Researcher: This site mixes acidic side chains, which need polar partners when buried, with small hydrophobic ones on a mostly helical surface. How does an antibody Fv satisfy both? The target is eukaryotic translation initiation factor 3 subunit M (eif3m) from Schizosaccharomyces pombe.

The target sequence is: DDEQSFAFLLEAVKMDNSTADEAVRELVQRAVNSPKYFFFDDIVTLPPVQQLEQSTLQLLGILSGGMTDDYVSWVAENHAHCQHQKFDEDAIARKMKLLTIASLATQAPNNTLSYGDVAKSLKIDENEVELWIIDVIRAGLVEGRMSQLTKTLSIHRSSY

The starting Fv is: VH: EVTLKESGPALVKPTQTLTLTCTFSGFSLSDRGMVVGWIRQPPGKALEWLANIYWNDDKYYNPSLKNRLTISKDTSKNQVVLTMTNMDPVDTATYYCARIDYGYFDYWGQGTMVTVSS VL: DIQMTQSPSSLSASVGDRVTITCLASQSIYSYLAWYQQKPGKAPKLLIYAASSLQSGVPSRFSGSGSGTDYTLTISSLQPEDFATYYCQQSYSTPRTFGGGTKVEIK

Folding the sequences together gives this model.
């Protein structure tokens, strides 16, 4: 069970600061590639993780607090690093779009996030925005109601 | 309309420091995701990448030249500045600034020829 | 550094000819490759990015193909305005590196 084995690996690395380099790298690889893992503060702060390459630490920082544009800028300089570390660039790009919507939702004035702001931040057509919002809600990162009349998301709760 | 233009001295003596300025319009380095870089081309030879600067002030340098290059930006003036220390006749080239999109140079300035000689 | 080897270094062709230029990378670059056209006295112009994607405003007679280490720029029907030098450039690994160029001359 991939979810159970990931959870055991995360707990093992949390409990033992001297965890072998191979296990730490596997944890990071699985976390960045996973379509279901979103909370990178738990990983970036681990002492054995802090010993990894600077490019990897930059990516983890982006995943813990950045937006899509931060990732696009980073990956443009790090394609070879991603290949060597077996980081799935497309999976991470998708994750960053979801995390970006979650970040925008947390900061939205009057708990209202416009589709236009989402489209601008993700650099996508406005007609694509609702599918991404559905995905971010299904990921459990945001609770809210969409309105096609006003082209907005009314935010009830944001976990990010 | 995106434009870029290089300015700086046409002639530099060996050991001096070259300062080049790229002035651009049609975009801003305050806009998220924007990148400007420098490339040079010695007469009759291939292009050589020098440095990139990102909207978030991240900077990347060609490792073979990293100790000689400094790149900076002035977002309010729409300018990027490259300095290159300890110039040598082999550094004689046309220097270009360019905008970068997805890692590729999509708009280039006209270039400025810099000759290094005594 | 990844070396980019272009061939041929020059060629002569007639208007209407199909022209093929190749670019060999010293290691796999996973289609992170661009092609540029440079006319005498002018800056390079981006033609193809991501190995095969045509830049906006570039005529459809230009196409790019390839994978791994081997990449090709094709001009399907050479026009008089295509007299230029063509360069490939990899964006896979730092430093970004360019091929040595292929000069295309119109007979």
């Amino acid at each position: 069970d991939d979810e159970q084995s990931f959870a055991f690996l995360l707990e093992a690395v949390k409990m033992d600061n001297s965890t072998a380099d191979e296990a730490v790298r596997e944890l990071v690889q699985r976390a960045v590639n996973s379509p279901k893992y979103f909370f990178f503060d738990d990983i970036v702060t681990l002492p054995p993780v802090q010993q990894l390459e600077q490019s990897t630490l930059q990516l983890l920082g982006i995943l813990s607090g950045g937006m899509t544009d931060d990732y696009v800028s980073w990956v443009a300089e790090n394609h070879a690093h991603c290949q060597h570390q077996k980081f799935d660039e497309d999976a991470i790009a998708r994750k960053m779009k979801l995390l970006t919507i979650a970040s925008l939702a947390t900061q939205a004035p009057n708990n209202t996030l416009s589709y236009g702001d989402v489209a601008k931040s993700l650099k996508i057509d406005e007609n694509e925005v609702e599918l991404w919002i559905i995905d971010v809600i299904r990921a459990g990162l945001v609770e809210g109601r969409m309105s096609q009349l006003t082209k907005t998301l009314s935010i009830h709760r944001s976990s990010y | 309309e995106v434009t870029l233009k290089e300015s700086g001295p046409a002639l530099v003596k060996p050991t001096q420091t070259l300062t080049l300025t790229c002035t651009f319009s049609g975009f801003s380095l305050s806009d998220r995701g924007m990148v400007v870089g420098w490339i040079r081309q010695p007469p009759g030879k291939a292009l050589e990448w020098l440095a990139n600067i990102y909207w978030n002030d991240d900077k990347y340098y060609n490792p073979s030249l990293k100790n000689r290059l400094t790149i900076s930006k002035d977002t309010s003036k729409n300018q990027v500045v490259l300095t290159m220390t300890n110039m040598d006749p082999v550094d004689t080239a046309t220097y270009y600034c360019a905008r970068i999109d997805y890692g590729y140079f999509d708009y280039w300035g006209q270039g400025t020829m810099v000759t290094v000689s005594s | 550094d990844i070396q980019m080897t272009q061939s041929p270094s020059s060629l002569s062709a007639s208007v209407g000819d199909r022209v093929t230029i190749t670019c060999l990378a010293s290691q796999s670059i996973y289609s992170y490759l661009a092609w540029y056209q440079q006319k005498p006295g002018k800056a390079p112009k981006l033609l193809i990015y991501a190995a095969s994607s045509l830049q906006s405003g570039v005529p459809s007679r230009f196409s790019g193909s390839g994978s791994g280490t081997d990449y090709t720029l094709t001009i399907s029907s050479l026009q008089p305005e295509d007299f230029a030098t063509y360069y490939c450039q990899q964006s896979y690994s730092t430093p970004r590196t360019f091929g040595g160029g292929t000069k295309v001359e119109i007979k």

Modeller: Every structure and binding effect here is computed rather than measured. With each chain numbered sequentially, heavy-chain Arg32 forms salt bridges with target Asp69 and Asp70, and light-chain Arg96 with target Glu77. Aromatic side chains from both chains lie along the helices.

Researcher: Heavy-chain Tyr60 rests against target Glu77, light-chain Tyr30 meets target Gln83, and light-chain Ser91 grazes target Ala76 and His79. Would Tyr60 to Arg, Tyr30 to Ser and Ser91 to Val together alter binding?

Modeller: Yes, predicted binding is far weaker. The mutant has no reliable placement, so its contacts cannot be read. Losing two aromatic surfaces is a plausible cause, but no edit is isolated. The start remains the working design.

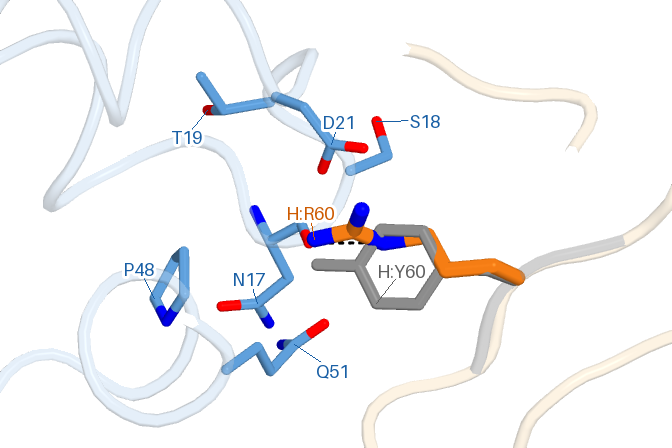
Heavy-chain Tyr60 to Arg, with the old binder overlaid on the new pose, shows the old side chain in gray, the new in orange, and target residues including Asp21 and Gln51 in blue. Here and below, any dashes link polar atoms that lie close in one sampled model; the discussion ignores those that don't recur across predictions.

Researcher: Heavy-chain Asn52 hydrogen-bonds to target Glu77, while heavy-chain Trp55 covers target Asp69 and Asp70 and hydrogen-bonds to Ser73. Light-chain Tyr92 lies against target His79, Ala80 and Gln83, with a backbone hydrogen bond to Ala80. With Asn52 to Tyr, Trp55 to His and Tyr92 to Gln, is the complex more or less stable?

Modeller: Much less stable in the prediction, so the edits are dropped. The binding geometry is uncertain, perhaps because packing and hydrogen bonding are disturbed at once.

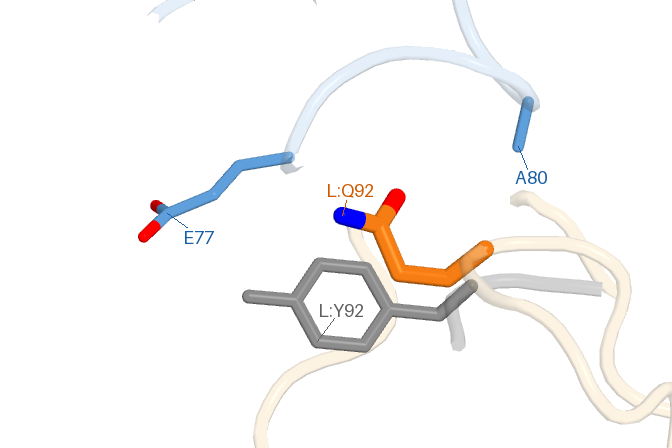
Light-chain Tyr92 to Gln appears near target Glu77 and Ala80, with the old binder overlaid on the new pose.

Researcher: Heavy-chain Met34 and Val35 make no lasting target contact, and heavy-chain Gly103 just brushes target Ala76. Would Met34 to Val, Val35 to Ala and Gly103 to Ala hurt the grip?

Modeller: No, the predicted grip improves, and this becomes the working design. Ala103 sets its methyl against target Ala76, while Val34 and Ala35 stay off the target. Either that packing or an internal adjustment of the loops could contribute.

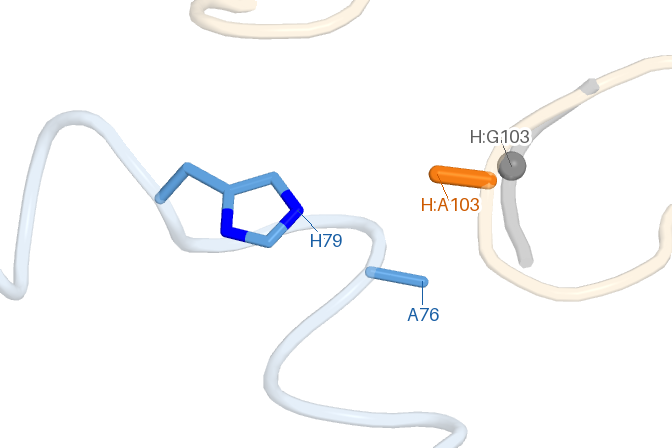
Heavy-chain Gly103 to Ala is shown beside target Ala76 and His79.

Researcher: Light-chain Tyr92 spans target His79, Ala80 and Gln83, and its neighbour Ser93 skims Ala80. How would Tyr92 to Ser with Ser93 to Val change engagement?

Modeller: Modelled engagement weakens greatly, and neither edit is kept. Ser92 retains the backbone bond to target Ala80 but loses the ring's packing. Val93 now presses on Ala80, apparently too little to compensate.

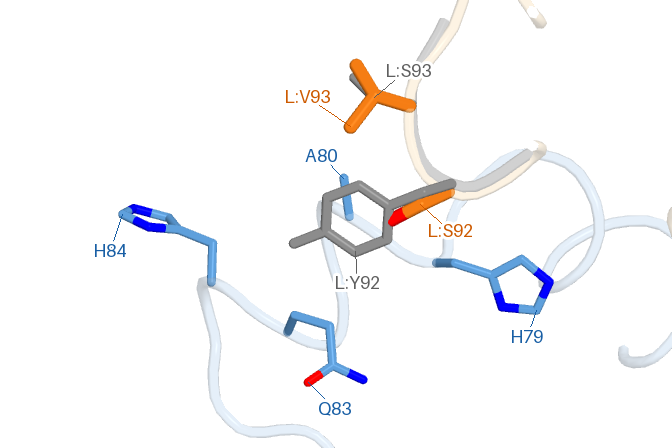
Light-chain Tyr92 to Ser and Ser93 to Val are shown with target His79, Ala80, Gln83 and His84.

Researcher: Heavy-chain Ile100 has no persistent target contact, and heavy-chain Ala103 sits on target Ala76. Would Ile100 to Met with Ala103 to Gly bind any differently?

Modeller: Yes, more strongly by prediction, and both edits enter the working design. Met100 just reaches target Glu77, and Gly103 only brushes Ala76. These faint contacts do not explain the gain, though the alanine methyl appears dispensable.

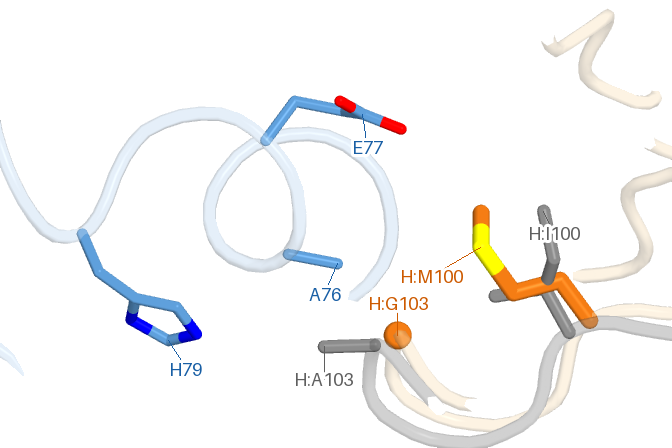
Heavy-chain Ala103 to Gly and Ile100 to Met appear with target Ala76, Glu77 and His79.

Researcher: Heavy-chain Asn56 lightly touches target Asp70, as heavy-chain Met100 does target Glu77. What happens to stability with Asn56 to Glu and Met100 to Lys?

Modeller: The computed complex is far less stable, so the working design stands. No dependable pose emerges. Glu56 might repel target Asp70, and lysine might be costly to bury even near an acid, but the effects cannot be separated.

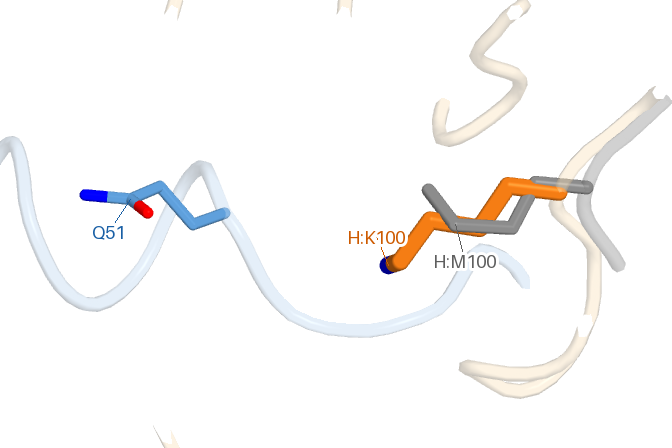
Heavy-chain Met100 to Lys appears near target Gln51, with the old binder overlaid on the new pose.

Researcher: Heavy-chain Asp58 has no regular target partner, and heavy-chain Met100 grazes target Glu77. Would Asp58 to Glu with Met100 to Ile loosen the hold?

Modeller: No, binding is expected to hold steady, and neither is adopted. The longer Glu58 just reaches target Gln58, while Ile100 loses touch with Glu77. Methionine therefore looks replaceable, unless the edits offset each other.

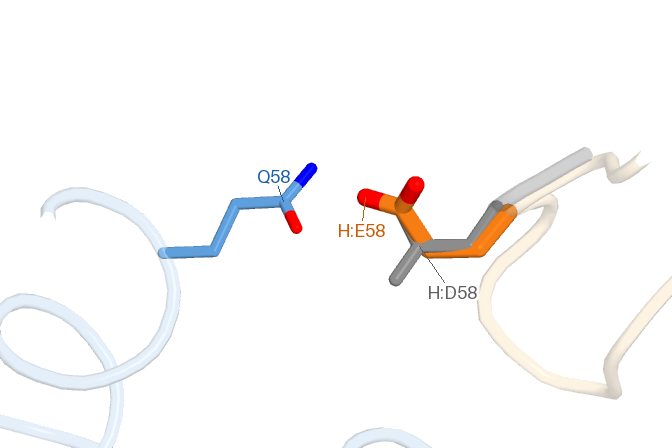
Heavy-chain Asp58 to Glu is shown beside target Gln58.

Researcher: Heavy-chain Tyr102 leans on target Val72. What does Tyr102 to Gly do to engagement?

Modeller: Predicted engagement is essentially unchanged, and the working design keeps tyrosine. Glycine makes no lasting target contact, which suggests that this ring contributes little despite its visible packing.

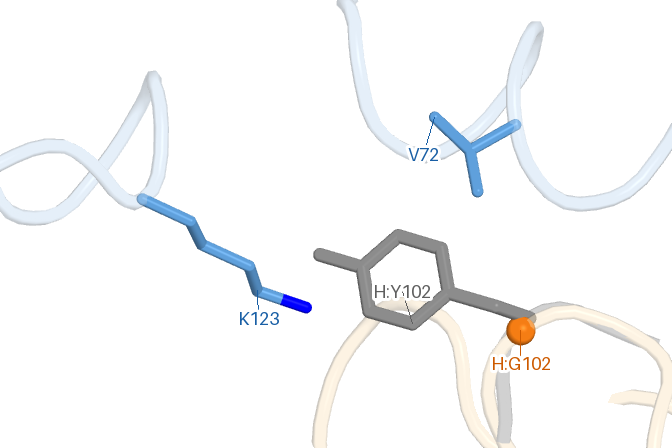
Heavy-chain Tyr102 to Gly appears with target Val72 and Lys123.

Researcher: Heavy-chain Met100 skims target Glu77, while light-chain Ala34 stays off the target. Would Met100 to Leu with Ala34 to Asn make a difference?

Modeller: Yes, predicted binding is slightly stronger, and both join the working design. Leu100 still only skims Glu77, and Asn34 gains no stable target contact. Better internal packing is possible, but the contacts offer no explanation.

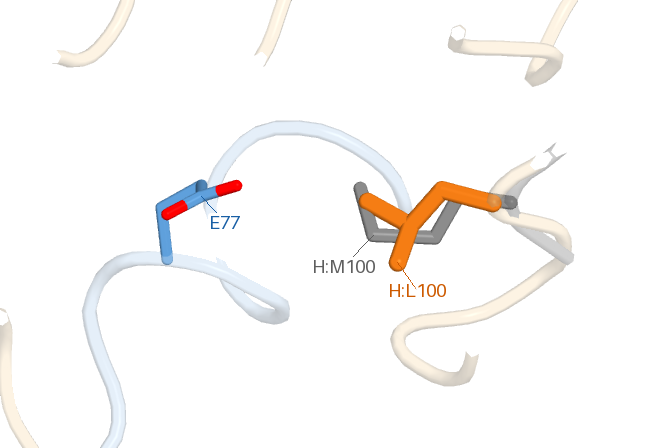
Heavy-chain Met100 to Leu is shown beside target Glu77.

Researcher: Light-chain Ser28 has no consistent target contact. Is the complex more or less stable with Ser28 to Asp?

Modeller: About equally stable as modelled, so serine stays. Asp28 also finds no target partner. Nearby, light-chain Tyr30 gains a hydrogen bond to target Gln83 without evident benefit, perhaps because it merely replaces bonds to water.

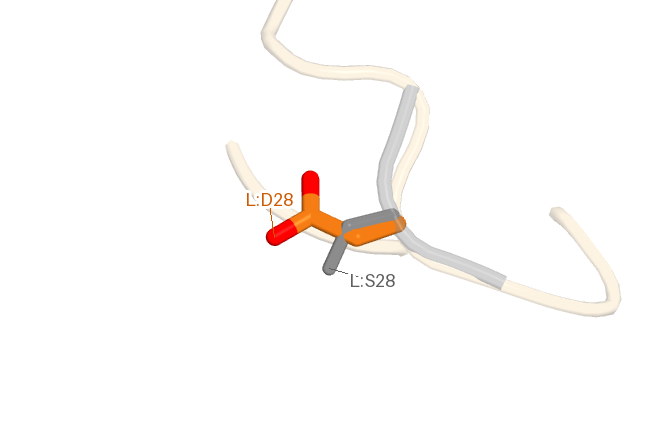
Light-chain Ser28 to Asp is shown with no target residue close enough to draw.

Researcher: Light-chain Thr94 makes glancing contact with target Glu77. Would Thr94 to Ile hurt the grip?

Modeller: No, the computed grip holds steady, and the edit is not carried forward. Ile94 touches Glu77 just as lightly, so the threonine hydroxyl seems unimportant.

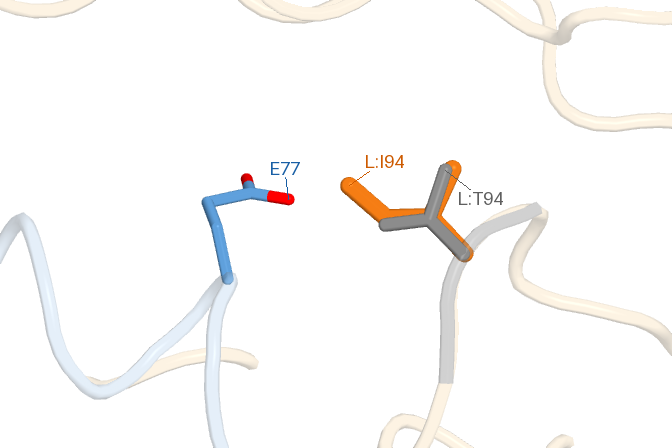
Light-chain Thr94 to Ile appears beside target Glu77.

Researcher: Light-chain Ser28 and Asn34 sit off the target, with Thr94 at the edge of target Glu77. How would combining Ser28 to Asp, Asn34 to Ala and Thr94 to Ile affect engagement?

Modeller: It leaves predicted engagement about the same, and the working design is unchanged. Asp28 and Ala34 form no lasting contacts, and Ile94 remains marginal. This hints that Asn34 matters little to the earlier slight gain.

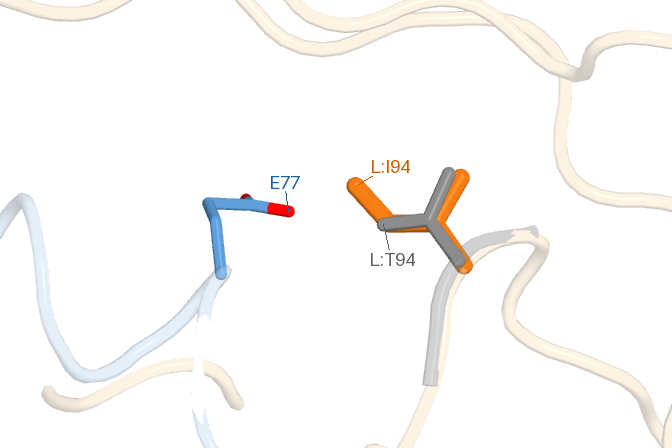
Light-chain Thr94 to Ile is shown in the combined mutant with target Glu77.

Researcher: Light-chain Tyr92 covers target His79, Ala80 and Gln83. Would Tyr92 to Val alone change binding?

Modeller: Yes, predicted binding is weaker, so tyrosine stays. Valine keeps the backbone bond to target Ala80 and still meets His79, but loses the packing against Ala80 and Gln83. Heavy-chain Trp55 also loses its packing against target Asp69. A small hydrophobic group seemingly cannot replace the ring's reach.

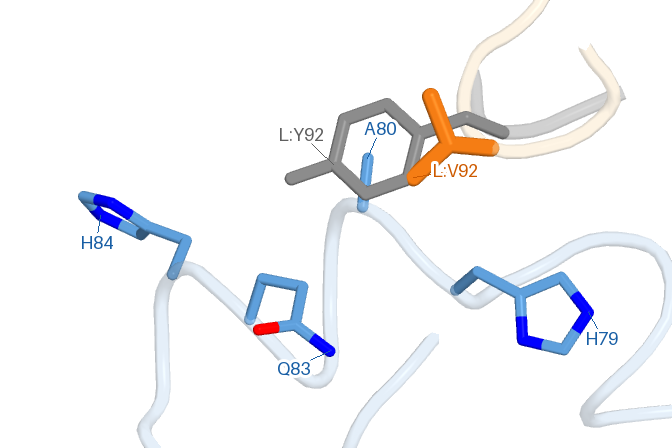
Light-chain Tyr92 to Val appears with target His79, Ala80, Gln83 and His84.

Researcher: Heavy-chain Tyr102 rests on target Val72, and light-chain Asn34 lacks a target partner. Would Tyr102 to Leu with Asn34 to Ala raise or lower stability?

Modeller: Computed stability is about equal, and neither is kept. Leu102 only brushes target Val72 and Ala76, and Ala34 stays out of contact. As with glycine, losing this ring appears to cost little.

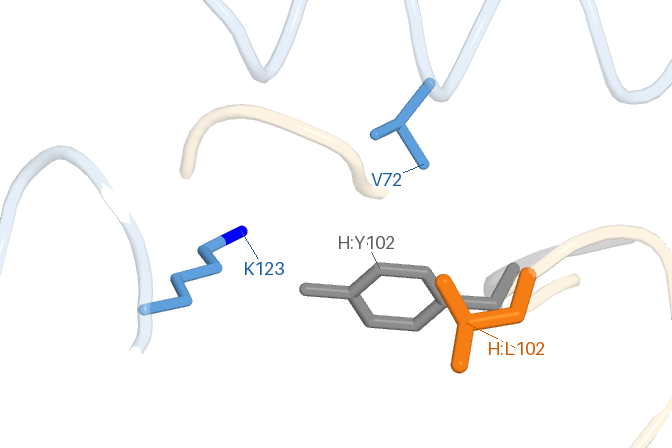
Heavy-chain Tyr102 to Leu is shown with target Val72 and Lys123.

Researcher: Which design comes out best overall?

Modeller: The one carrying heavy-chain Met34 to Val, Val35 to Ala and Ile100 to Leu, plus light-chain Ala34 to Asn. It is predicted to bind far better than the start, with a confidently modelled interface. None of these residues makes substantial target contact, so the benefit is probably indirect.

Its sequence is: VH: EVTLKESGPALVKPTQTLTLTCTFSGFSLSDRGVAVGWIRQPPGKALEWLANIYWNDDKYYNPSLKNRLTISKDTSKNQVVLTMTNMDPVDTATYYCARLDYGYFDYWGQGTMVTVSS VL: DIQMTQSPSSLSASVGDRVTITCLASQSIYSYLNWYQQKPGKAPKLLIYAASSLQSGVPSRFSGSGSGTDYTLTISSLQPEDFATYYCQQSYSTPRTFGGGTKVEIK

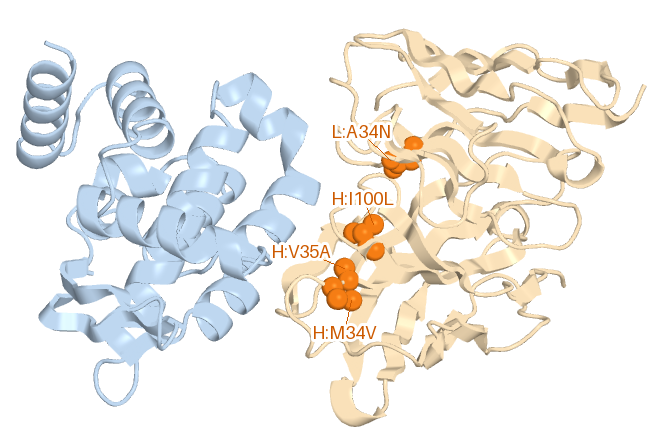
The whole final complex shows the target in pale blue and the binder in pale orange, with side chains that differ from the start as orange spheres.

Researcher: What does this target want from a binder?

Modeller: The predictions favor polar partners for its acids, surrounded by aromatic packing. Heavy-chain Arg32 and Trp55 meet target Asp69 and Asp70. Target Glu77 takes hydrogen bonds from heavy-chain Asn52 and Tyr54, cover from heavy-chain Tyr60, and a salt bridge from light-chain Arg96. Light-chain Tyr30, Tyr32 and Tyr92 serve the patch around target His79, Ala80 and Gln83. Among these, only Tyr92 is edited alone, and its broad ring appears to matter.

Behind those contacts, the predictions favor the smaller heavy-chain Val34 and Ala35 as a pair, and an uncharged, hydrophobic residue at heavy-chain position 100. Heavy-chain position 102 and light-chain positions 28 and 94 tolerate the substitutions tried. Shrinking light-chain Tyr92, replacing several interface aromatics at once, and adding charges at heavy-chain positions 56 and 100 together are all disfavored.